Ribonuclease P protein component 4, here from the Euryarchaeota, is a subunit of the enzyme that trims the 5′ ends of transfer RNA precursors. The site considered here consists mainly of strands and loops, where several arginines lie among cysteines and hydrophobic residues.

Target sequence: MVDIVKRRDWEKKEKKKIAIERIDTLFTLAERVARYSPDLAKRYVELALEIQKKAKVKIPRKWKRRYCKRCHTFLIPGVNARVRLRTKRMPHVVITCLECGYIMRYPYLREVKQKRKKAT

The starting binder is an antibody Fv: VH: QVQLVQSGAEVKKPGASVKVSCKAFGYTFTDHSMHWVRQAPGQGLEWVGWINPDNGVTRYAQKFQGRVTMTRDTSISTAYMELSRLRSDDTAVYYCARNASEDDNYFPSWGQGTMVTVSS VL: DIQMTQSPSSVSASVGDRVTIACQASQYIRKYLNWYQQRPGKAPQLLIYAASNLQSGVPSRFSGSGSGTDFTLTINSLQPEDFATYYCQQDYLFPFTFGGGTKLEIK

Predicted complex (target, then binder):
Amino acid sequence: MVDIVKRRDWEKKEKKKIAIERIDTLFTLAERVARYSPDLAKRYVELALEIQKKAKVKIPRKWKRRYCKRCHTFLIPGVNARVRLRTKRMPHVVITCLECGYIMRYPYLREVKQKRKKAT
Amino acid sequence: QVQLVQSGAEVKKPGASVKVSCKAFGYTFTDHSMHWVRQAPGQGLEWVGWINPDNGVTRYAQKFQGRVTMTRDTSISTAYMELSRLRSDDTAVYYCARNASEDDNYFPSWGQGTMVTVSS
Amino acid sequence: DIQMTQSPSSVSASVGDRVTIACQASQYIRKYLNWYQQRPGKAPQLLIYAASNLQSGVPSRFSGSGSGTDFTLTINSLQPEDFATYYCQQDYLFPFTFGGGTKLEIK
């Protein structure tokens, strides 16, 4: 009975590992082809997101900001995405997808916490 | 509350240019995208293009590429659409429309429209 | 460009009727489909966004459904003020194309 529970936990953990590896591979392929075949790159992003949904895993942090959340275009700053720092009120990164106009905002949570500590 | 006020009707000859303005009220102008949509008499709606007022980035429908220029003046919260080398089939009502929020691309707010008549 | 095909191009109906308007995209657009109402001489007004979400202030007799490529707008218990032209629009990819419109005429 205890061995059956440990085996199920190990199998669940192993399936999630494989899913994350497949997601990383798909995003790596998307990055490689994005300038030459944007539609194929989008296809790879969409497949990675399907795996993420099925396996209930998180997209690796290095890829989180590399696709449009709305249209799933793989983002290349200066080509199909515009990246700007916005300092009004709170520091954050603004990424605009140039394929659909979607605006993604990522606050500098670490930088904001460091700034507050220094001002104390 | 949100209000988009457009410049008045224009009558132009073929080959001329027209510049339509859209002044925004009731929100932070640079936090929302601005779209331009036209409607020829008795016909449907046609998307002309988009501008991000924060950074000035634009995208235009292919049929207007090379003839349309969208700009903005953030100091007076005003967007502009200029259409050059006018033809009689450019006769239309031109609307500005604002997206719903930074994350959404539907248009809950429209200007009143600007009639542009091109006749010889 | 993503083509948006609306049907019918016009429809006649009586007050109290149920009317359904169809919109088809030439490619997959997920749920990124909006519906607008336009009365003669007026700017379009948003009714439905993201296929099925009712815009604030829009009567509950309006509803939308669909995803992918096939979408519908339904008006339950048609009222005299619903005489207008209706447009679908995709906002998935630039250019944000509109359907050809459906003119609703009340008998």

All structures and binding outcomes described here are computed rather than measured. Numbering is sequential along each chain, not by an antibody scheme. Each variant is made from the baseline, the best design so far, and compared with it.

## Heavy-chain aspartate 54 to serine

Heavy-chain Asp54, in CDR-H2, only grazes target Arg86. With serine in its place, predicted affinity is about level.

Serine makes no lasting contact with the target. The aspartate's charge apparently adds little in this setting, and the starting design remains the baseline.

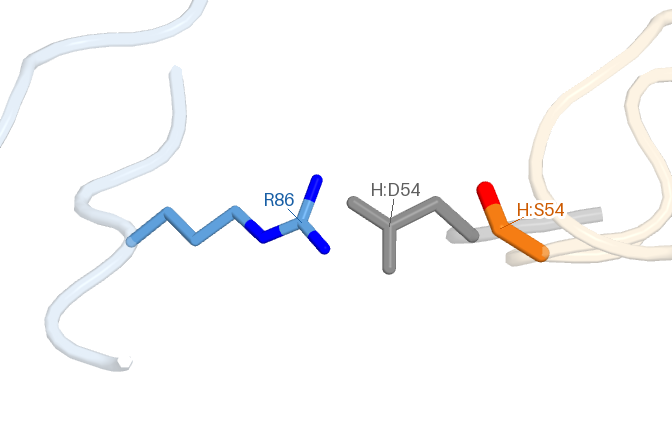
Heavy-chain aspartate 54 (gray) to serine (orange) is shown with target Arg86 (blue). Here and below, any dashes link polar atoms that lie close in one sampled model; only those that persist from model to model count as bonds in the text.

## Light-chain tyrosine 92 to glycine

Light-chain Tyr92, in CDR-L3, rests against target Cys71 and hydrogen-bonds to its backbone. The computed result for glycine is much weaker binding.

No reliable bound arrangement emerges. Glycine removes the ring and frees the backbone, so lost packing and a looser loop may both contribute. Tyrosine stays.

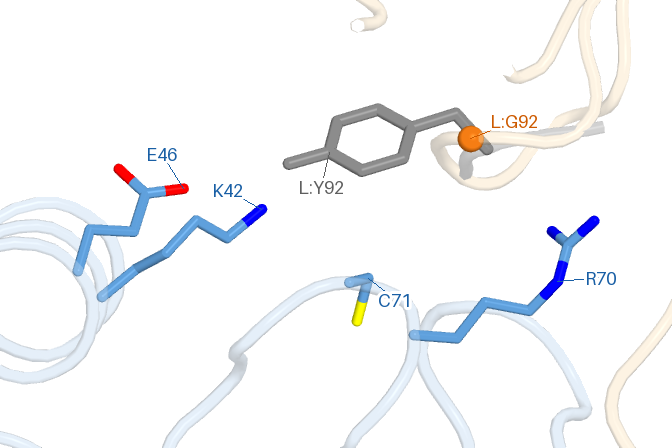
Light-chain tyrosine 92 to glycine is overlaid on the baseline pose, with target Lys42, Glu46, Arg70 and Cys71.

## Light-chain phenylalanine 94 to serine

Light-chain Phe94, in CDR-L3, lies across target Leu98, Glu99, Cys100 and Gly101, and shares a main-chain hydrogen bond with Glu99. Given serine here, the variant is expected to fall far short of the baseline.

Its placement on the target is uncertain. A small polar side chain probably cannot replace the broad nonpolar face that covers this turn, and phenylalanine is kept.

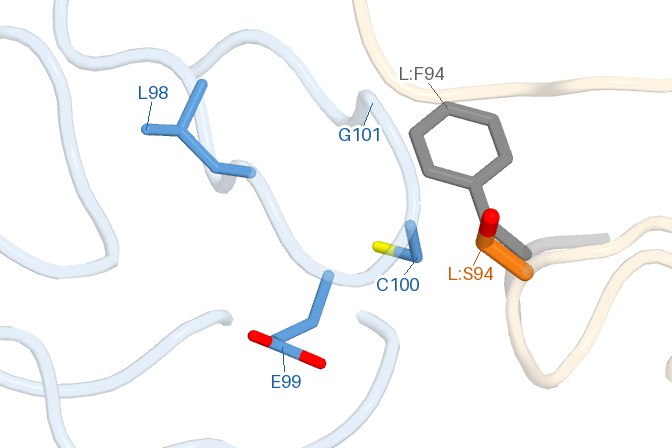
Light-chain phenylalanine 94 to serine is overlaid on the baseline pose, with target Leu98 through Gly101.

## Heavy-chain valine 57 to tryptophan

Heavy-chain Val57, in CDR-H2, sits against target Arg82. With tryptophan, predicted engagement of the target wanes.

The modelled complex is too uncertain to supply new contacts. An indole can stack on arginine, but there may be too little room for one here. The change is set aside.

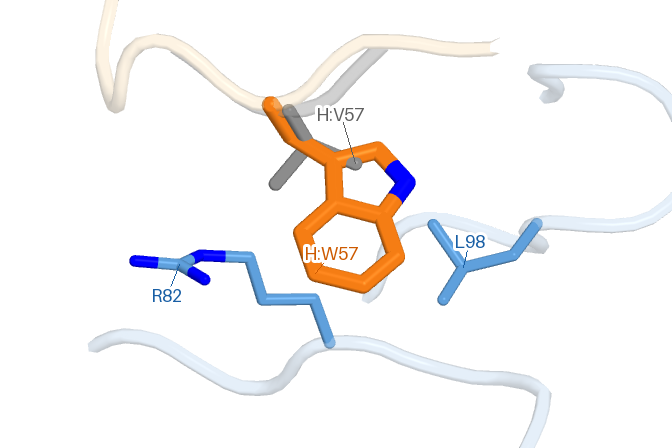
Heavy-chain valine 57 to tryptophan is superimposed on the baseline pose, with target Arg82 and Leu98.

## Light-chain arginine 30 to asparagine

Light-chain Arg30, in CDR-L1, hydrogen-bonds to the backbone of target Arg70 and to target His72, against which it also packs. On a change to asparagine, predicted affinity drops sharply.

The variant has no well-defined binding mode. Asparagine can donate hydrogen bonds but is probably too short to reach the same partners. Arginine remains.

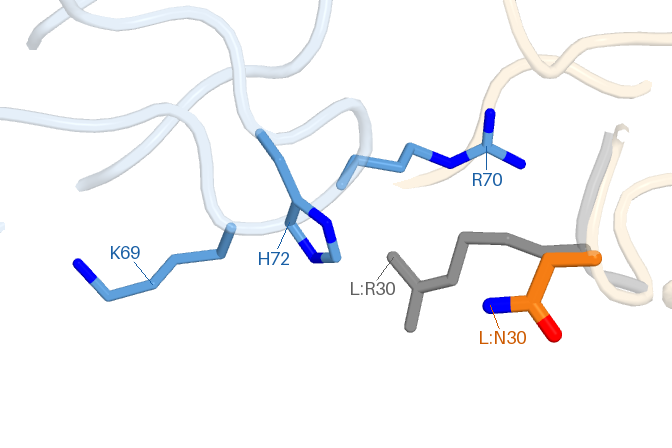
Light-chain arginine 30 to asparagine is overlaid on the baseline pose, with target Lys69, Arg70 and His72.

## Light-chain tyrosine 32 to lysine

Light-chain Tyr32, in CDR-L1, leans on target Arg70. For lysine, the calculation gives far weaker binding.

New contacts cannot be assigned with confidence. Aromatic rings pair well with arginine's flat, charged end, so losing the ring is a likely cause, perhaps compounded by repulsion between like charges. The baseline is unchanged.

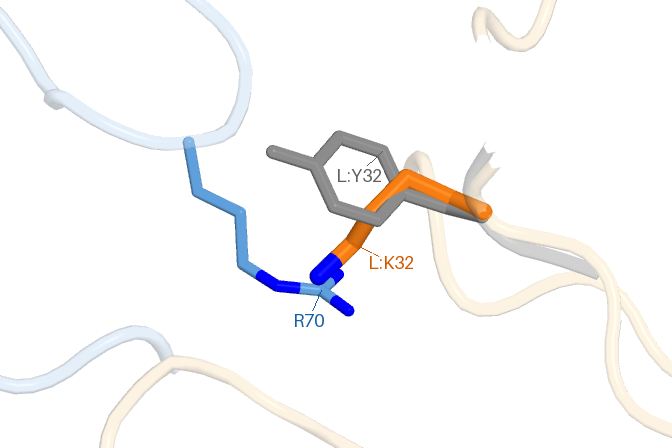
Light-chain tyrosine 32 to lysine is superimposed on the baseline pose, with target Arg70.

## Light-chain arginine 30 to tyrosine

Light-chain Arg30, the partner of target His72 and the Arg70 backbone, now becomes aromatic. Given this change, the variant is expected to bind far less well than the baseline.

No dependable pose is found. Since neither a small amide nor a large ring substitutes, the position seems to need arginine's combination of reach, flexibility and hydrogen-bond donors. Arginine is retained.

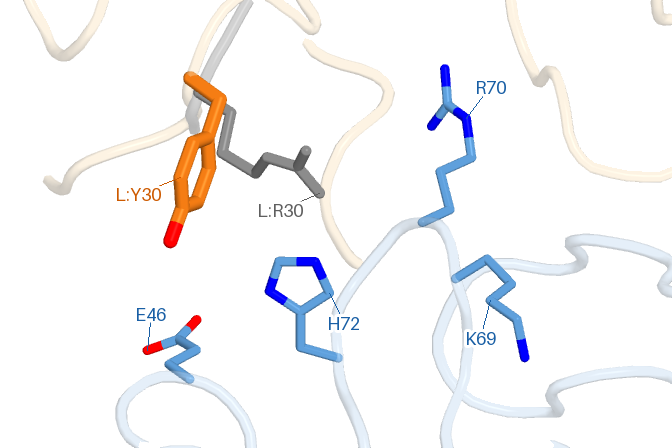
Light-chain arginine 30 to tyrosine is overlaid on the baseline pose, with target Glu46, Lys69, Arg70 and His72.

## Heavy-chain asparagine 105 to leucine

Heavy-chain Asn105, in CDR-H3, touches target Arg70 and hydrogen-bonds to the backbone of target Cys100. With leucine, predicted engagement intensifies greatly.

Leucine keeps the Arg70 contact and gives up the hydrogen bond, so the contacts alone do not explain the gain. Plausibly, a nonpolar side chain of similar size is easier to bury than an amide, which must shed bound water. This variant becomes the baseline.

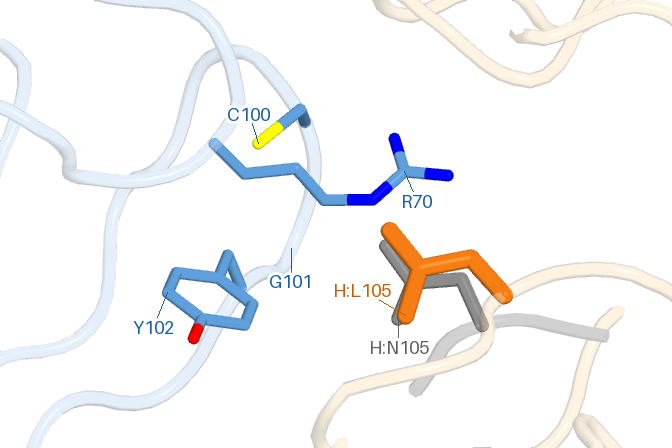
Heavy-chain asparagine 105 to leucine is shown with target Arg70, Cys100, Gly101 and Tyr102.

## Heavy-chain tryptophan 50 to tyrosine

In the current baseline, heavy-chain Trp50 of CDR-H2 covers target Thr96, Leu98 and Gly101. With tyrosine, predicted affinity goes down.

The smaller ring merely brushes Gly101, and heavy-chain Arg59 also loses its packing against target Leu98. The patch appears to need the breadth of an indole, so tryptophan stays.

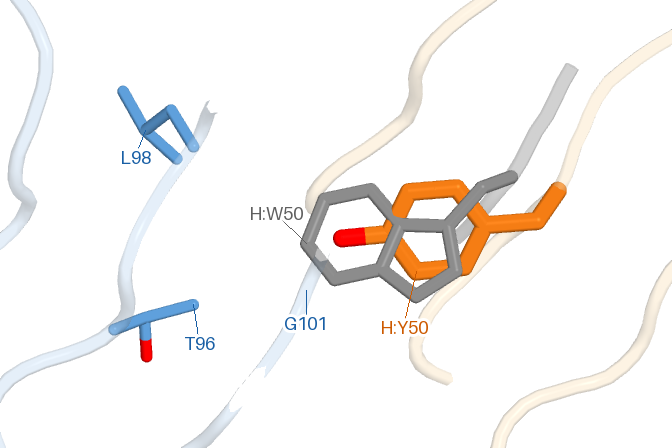
Heavy-chain tryptophan 50 to tyrosine is shown with target Thr96, Leu98 and Gly101.

## Heavy-chain valine 57 to isoleucine

Heavy-chain Val57, which abuts target Arg82, is lengthened by one carbon. Computed binding for the isoleucine variant is essentially unaltered.

Isoleucine meets the same arginine and finds no further partner, which suggests that a little extra bulk is tolerated but unused. The baseline keeps valine.

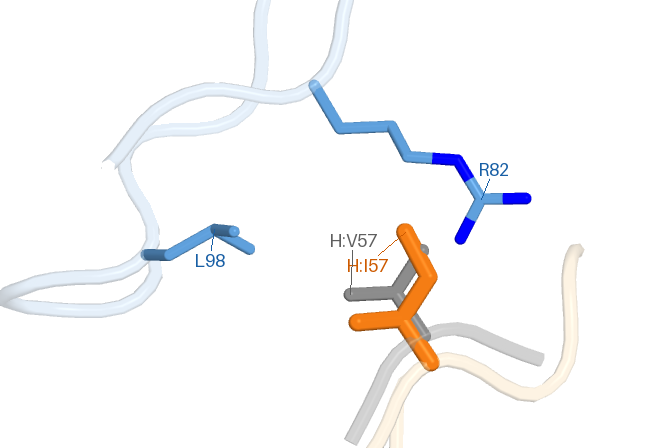
Heavy-chain valine 57 to isoleucine is shown with target Arg82 and Leu98.

## Light-chain tyrosine 32 to isoleucine

Light-chain Tyr32, lying against target Arg70, gives way to a branched aliphatic residue. The variant is expected to trail the baseline in binding by a wide margin.

Its bound position is unresolved. Because uncharged isoleucine fares poorly, as lysine does, repulsion cannot explain both results. The likelier common cause is loss of the tyrosine ring, which the baseline retains.

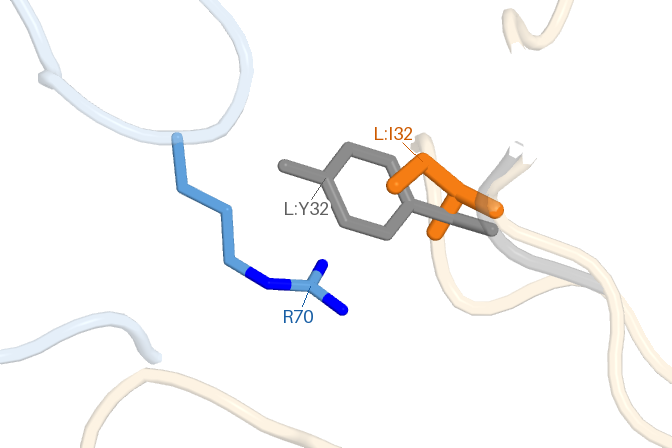
Light-chain tyrosine 32 to isoleucine is overlaid on the baseline pose, with target Arg70.

## Heavy-chain aspartate 103 to glutamine

Heavy-chain Asp103, in CDR-H3, packs against target Tyr102 and hydrogen-bonds to it. With glutamine, modelled engagement strengthens.

Glutamine still lies against Tyr102, but its hydrogen bond goes to the backbone of target Ile103. Neighbouring heavy-chain Glu102 also gains a main-chain hydrogen bond with Ile103. The longer, neutral side chain probably helps the loop settle along the target strand. The change joins heavy-chain Leu105 in the baseline.

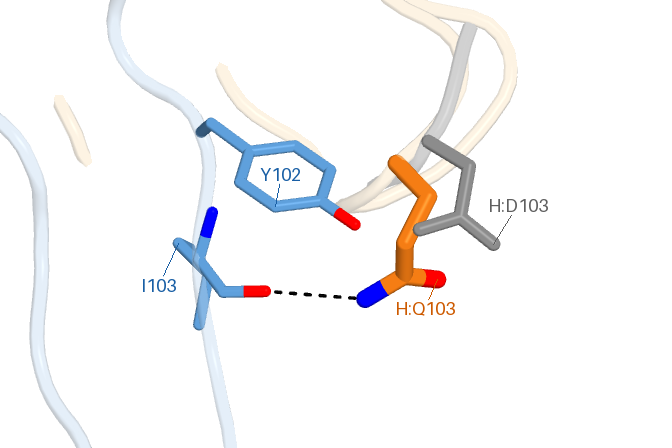
Heavy-chain aspartate 103 to glutamine is shown with target Tyr102 and Ile103.

## Heavy-chain asparagine 55 to aspartate

Heavy-chain Asn55, in CDR-H2, rests on target Arg82. On a change to aspartate, predicted affinity rises.

Aspartate packs against both Arg82 and Arg84 of the target and forms salt bridges with them, while heavy-chain Val57 gains contact with target Leu98. The side chain's shape hardly changes, so charge complementarity is the likely reason. This change is also carried forward.

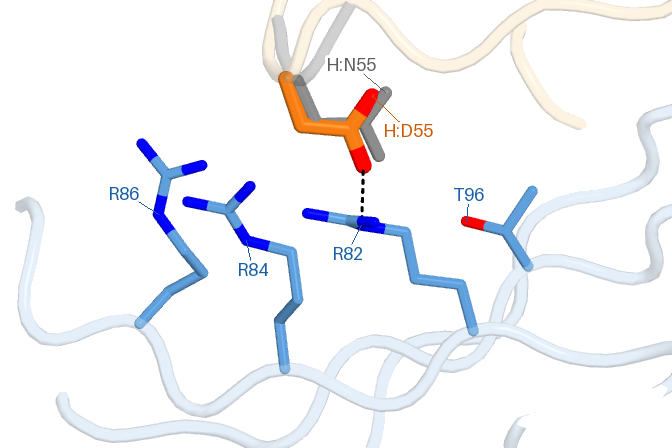
Heavy-chain asparagine 55 to aspartate is shown with target Arg82, Arg84, Arg86 and Thr96.

## Heavy-chain valine 57 to threonine

Heavy-chain Val57 now touches both Arg82 and Leu98 of the target. For threonine, which swaps a methyl for a hydroxyl, computed binding is about the same.

Threonine stays against Arg82 and adds a hydrogen bond to it, but no longer packs against Leu98. Gain and loss may cancel, and valine remains.

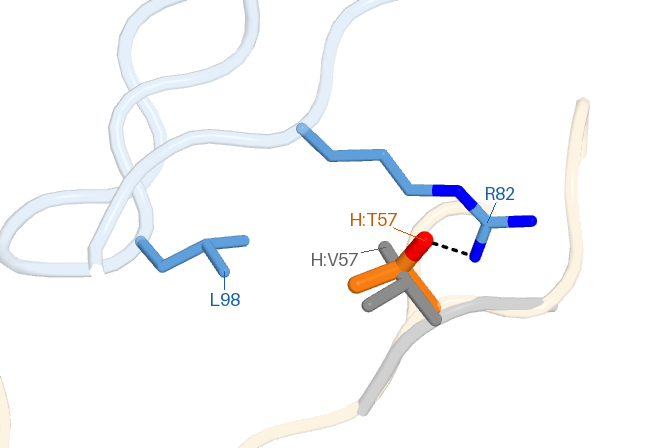
Heavy-chain valine 57 to threonine is shown with target Arg82 and Leu98.

## Light-chain aspartate 91 to serine

Light-chain Asp91, in CDR-L3, holds target Arg70 through a salt bridge and a hydrogen bond from its own backbone. Given serine, the variant is expected to roughly equal the baseline.

The backbone bond persists, and a side-chain hydrogen bond replaces the salt bridge. Elsewhere, heavy-chain Arg59 gains a salt bridge with target Glu99. These contacts may offset the lost charge pair. The baseline keeps aspartate.

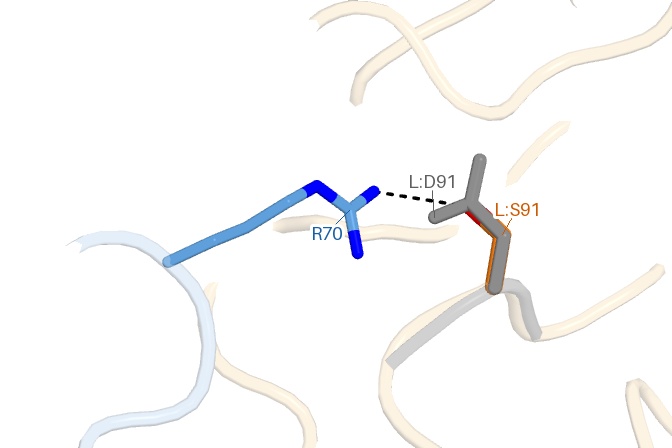
Light-chain aspartate 91 to serine is shown with target Arg70.

## What the target asks of a binder

The best design of the series carries three heavy-chain changes: asparagine 55 to aspartate, aspartate 103 to glutamine and asparagine 105 to leucine. It is predicted to bind far better than the start, and its interface is modelled with confidence.

Its sequence: VH: QVQLVQSGAEVKKPGASVKVSCKAFGYTFTDHSMHWVRQAPGQGLEWVGWINPDDGVTRYAQKFQGRVTMTRDTSISTAYMELSRLRSDDTAVYYCARNASEQDLYFPSWGQGTMVTVSS VL: DIQMTQSPSSVSASVGDRVTIACQASQYIRKYLNWYQQRPGKAPQLLIYAASNLQSGVPSRFSGSGSGTDFTLTINSLQPEDFATYYCQQDYLFPFTFGGGTKLEIK

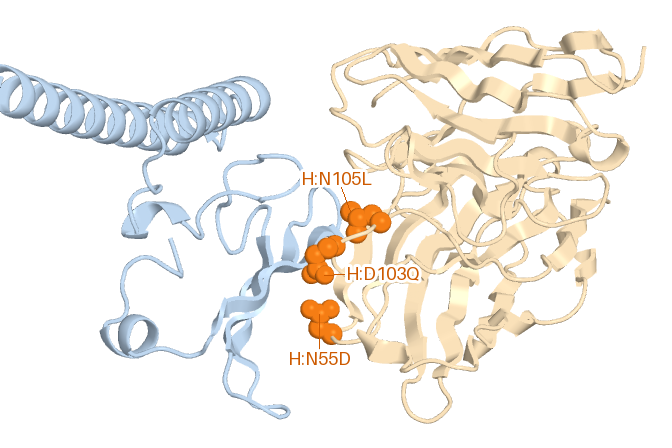
The whole final complex shows the target in pale blue and the binder in pale orange, with side chains that differ from the start as orange spheres.

Around target Arg70 to His72, the predictions favor a long hydrogen-bond donor and aromatic packing, supplied by light-chain Arg30, Tyr32 and Tyr92. Over target Leu98 to Gly101 they favor the broad rings of light-chain Phe94 and heavy-chain Trp50. Every replacement tried at these five positions lowers predicted binding, most severely in the light chain.

In CDR-H3, the predictions favor nonpolar Leu105, which in the final model nestles among target Arg70, Cys100, Gly101 and Tyr102, and neutral Gln103, which reaches the backbone of target Ile103. The target's strand arginines pair with acids: heavy-chain Asp55 with Arg82 and Arg84, and heavy-chain Glu102, never varied, with Arg105. Heavy-chain Asp54 also bridges to target Arg86 in the final model, although serine serves about as well in the starting design.

There is latitude at light-chain position 91, which accepts aspartate or serine, and at heavy-chain position 57, which accepts valine, isoleucine or threonine. The predictions argue against a bulky ring at that heavy-chain position, against replacing light-chain Arg30, and against trading the interface aromatics for smaller side chains.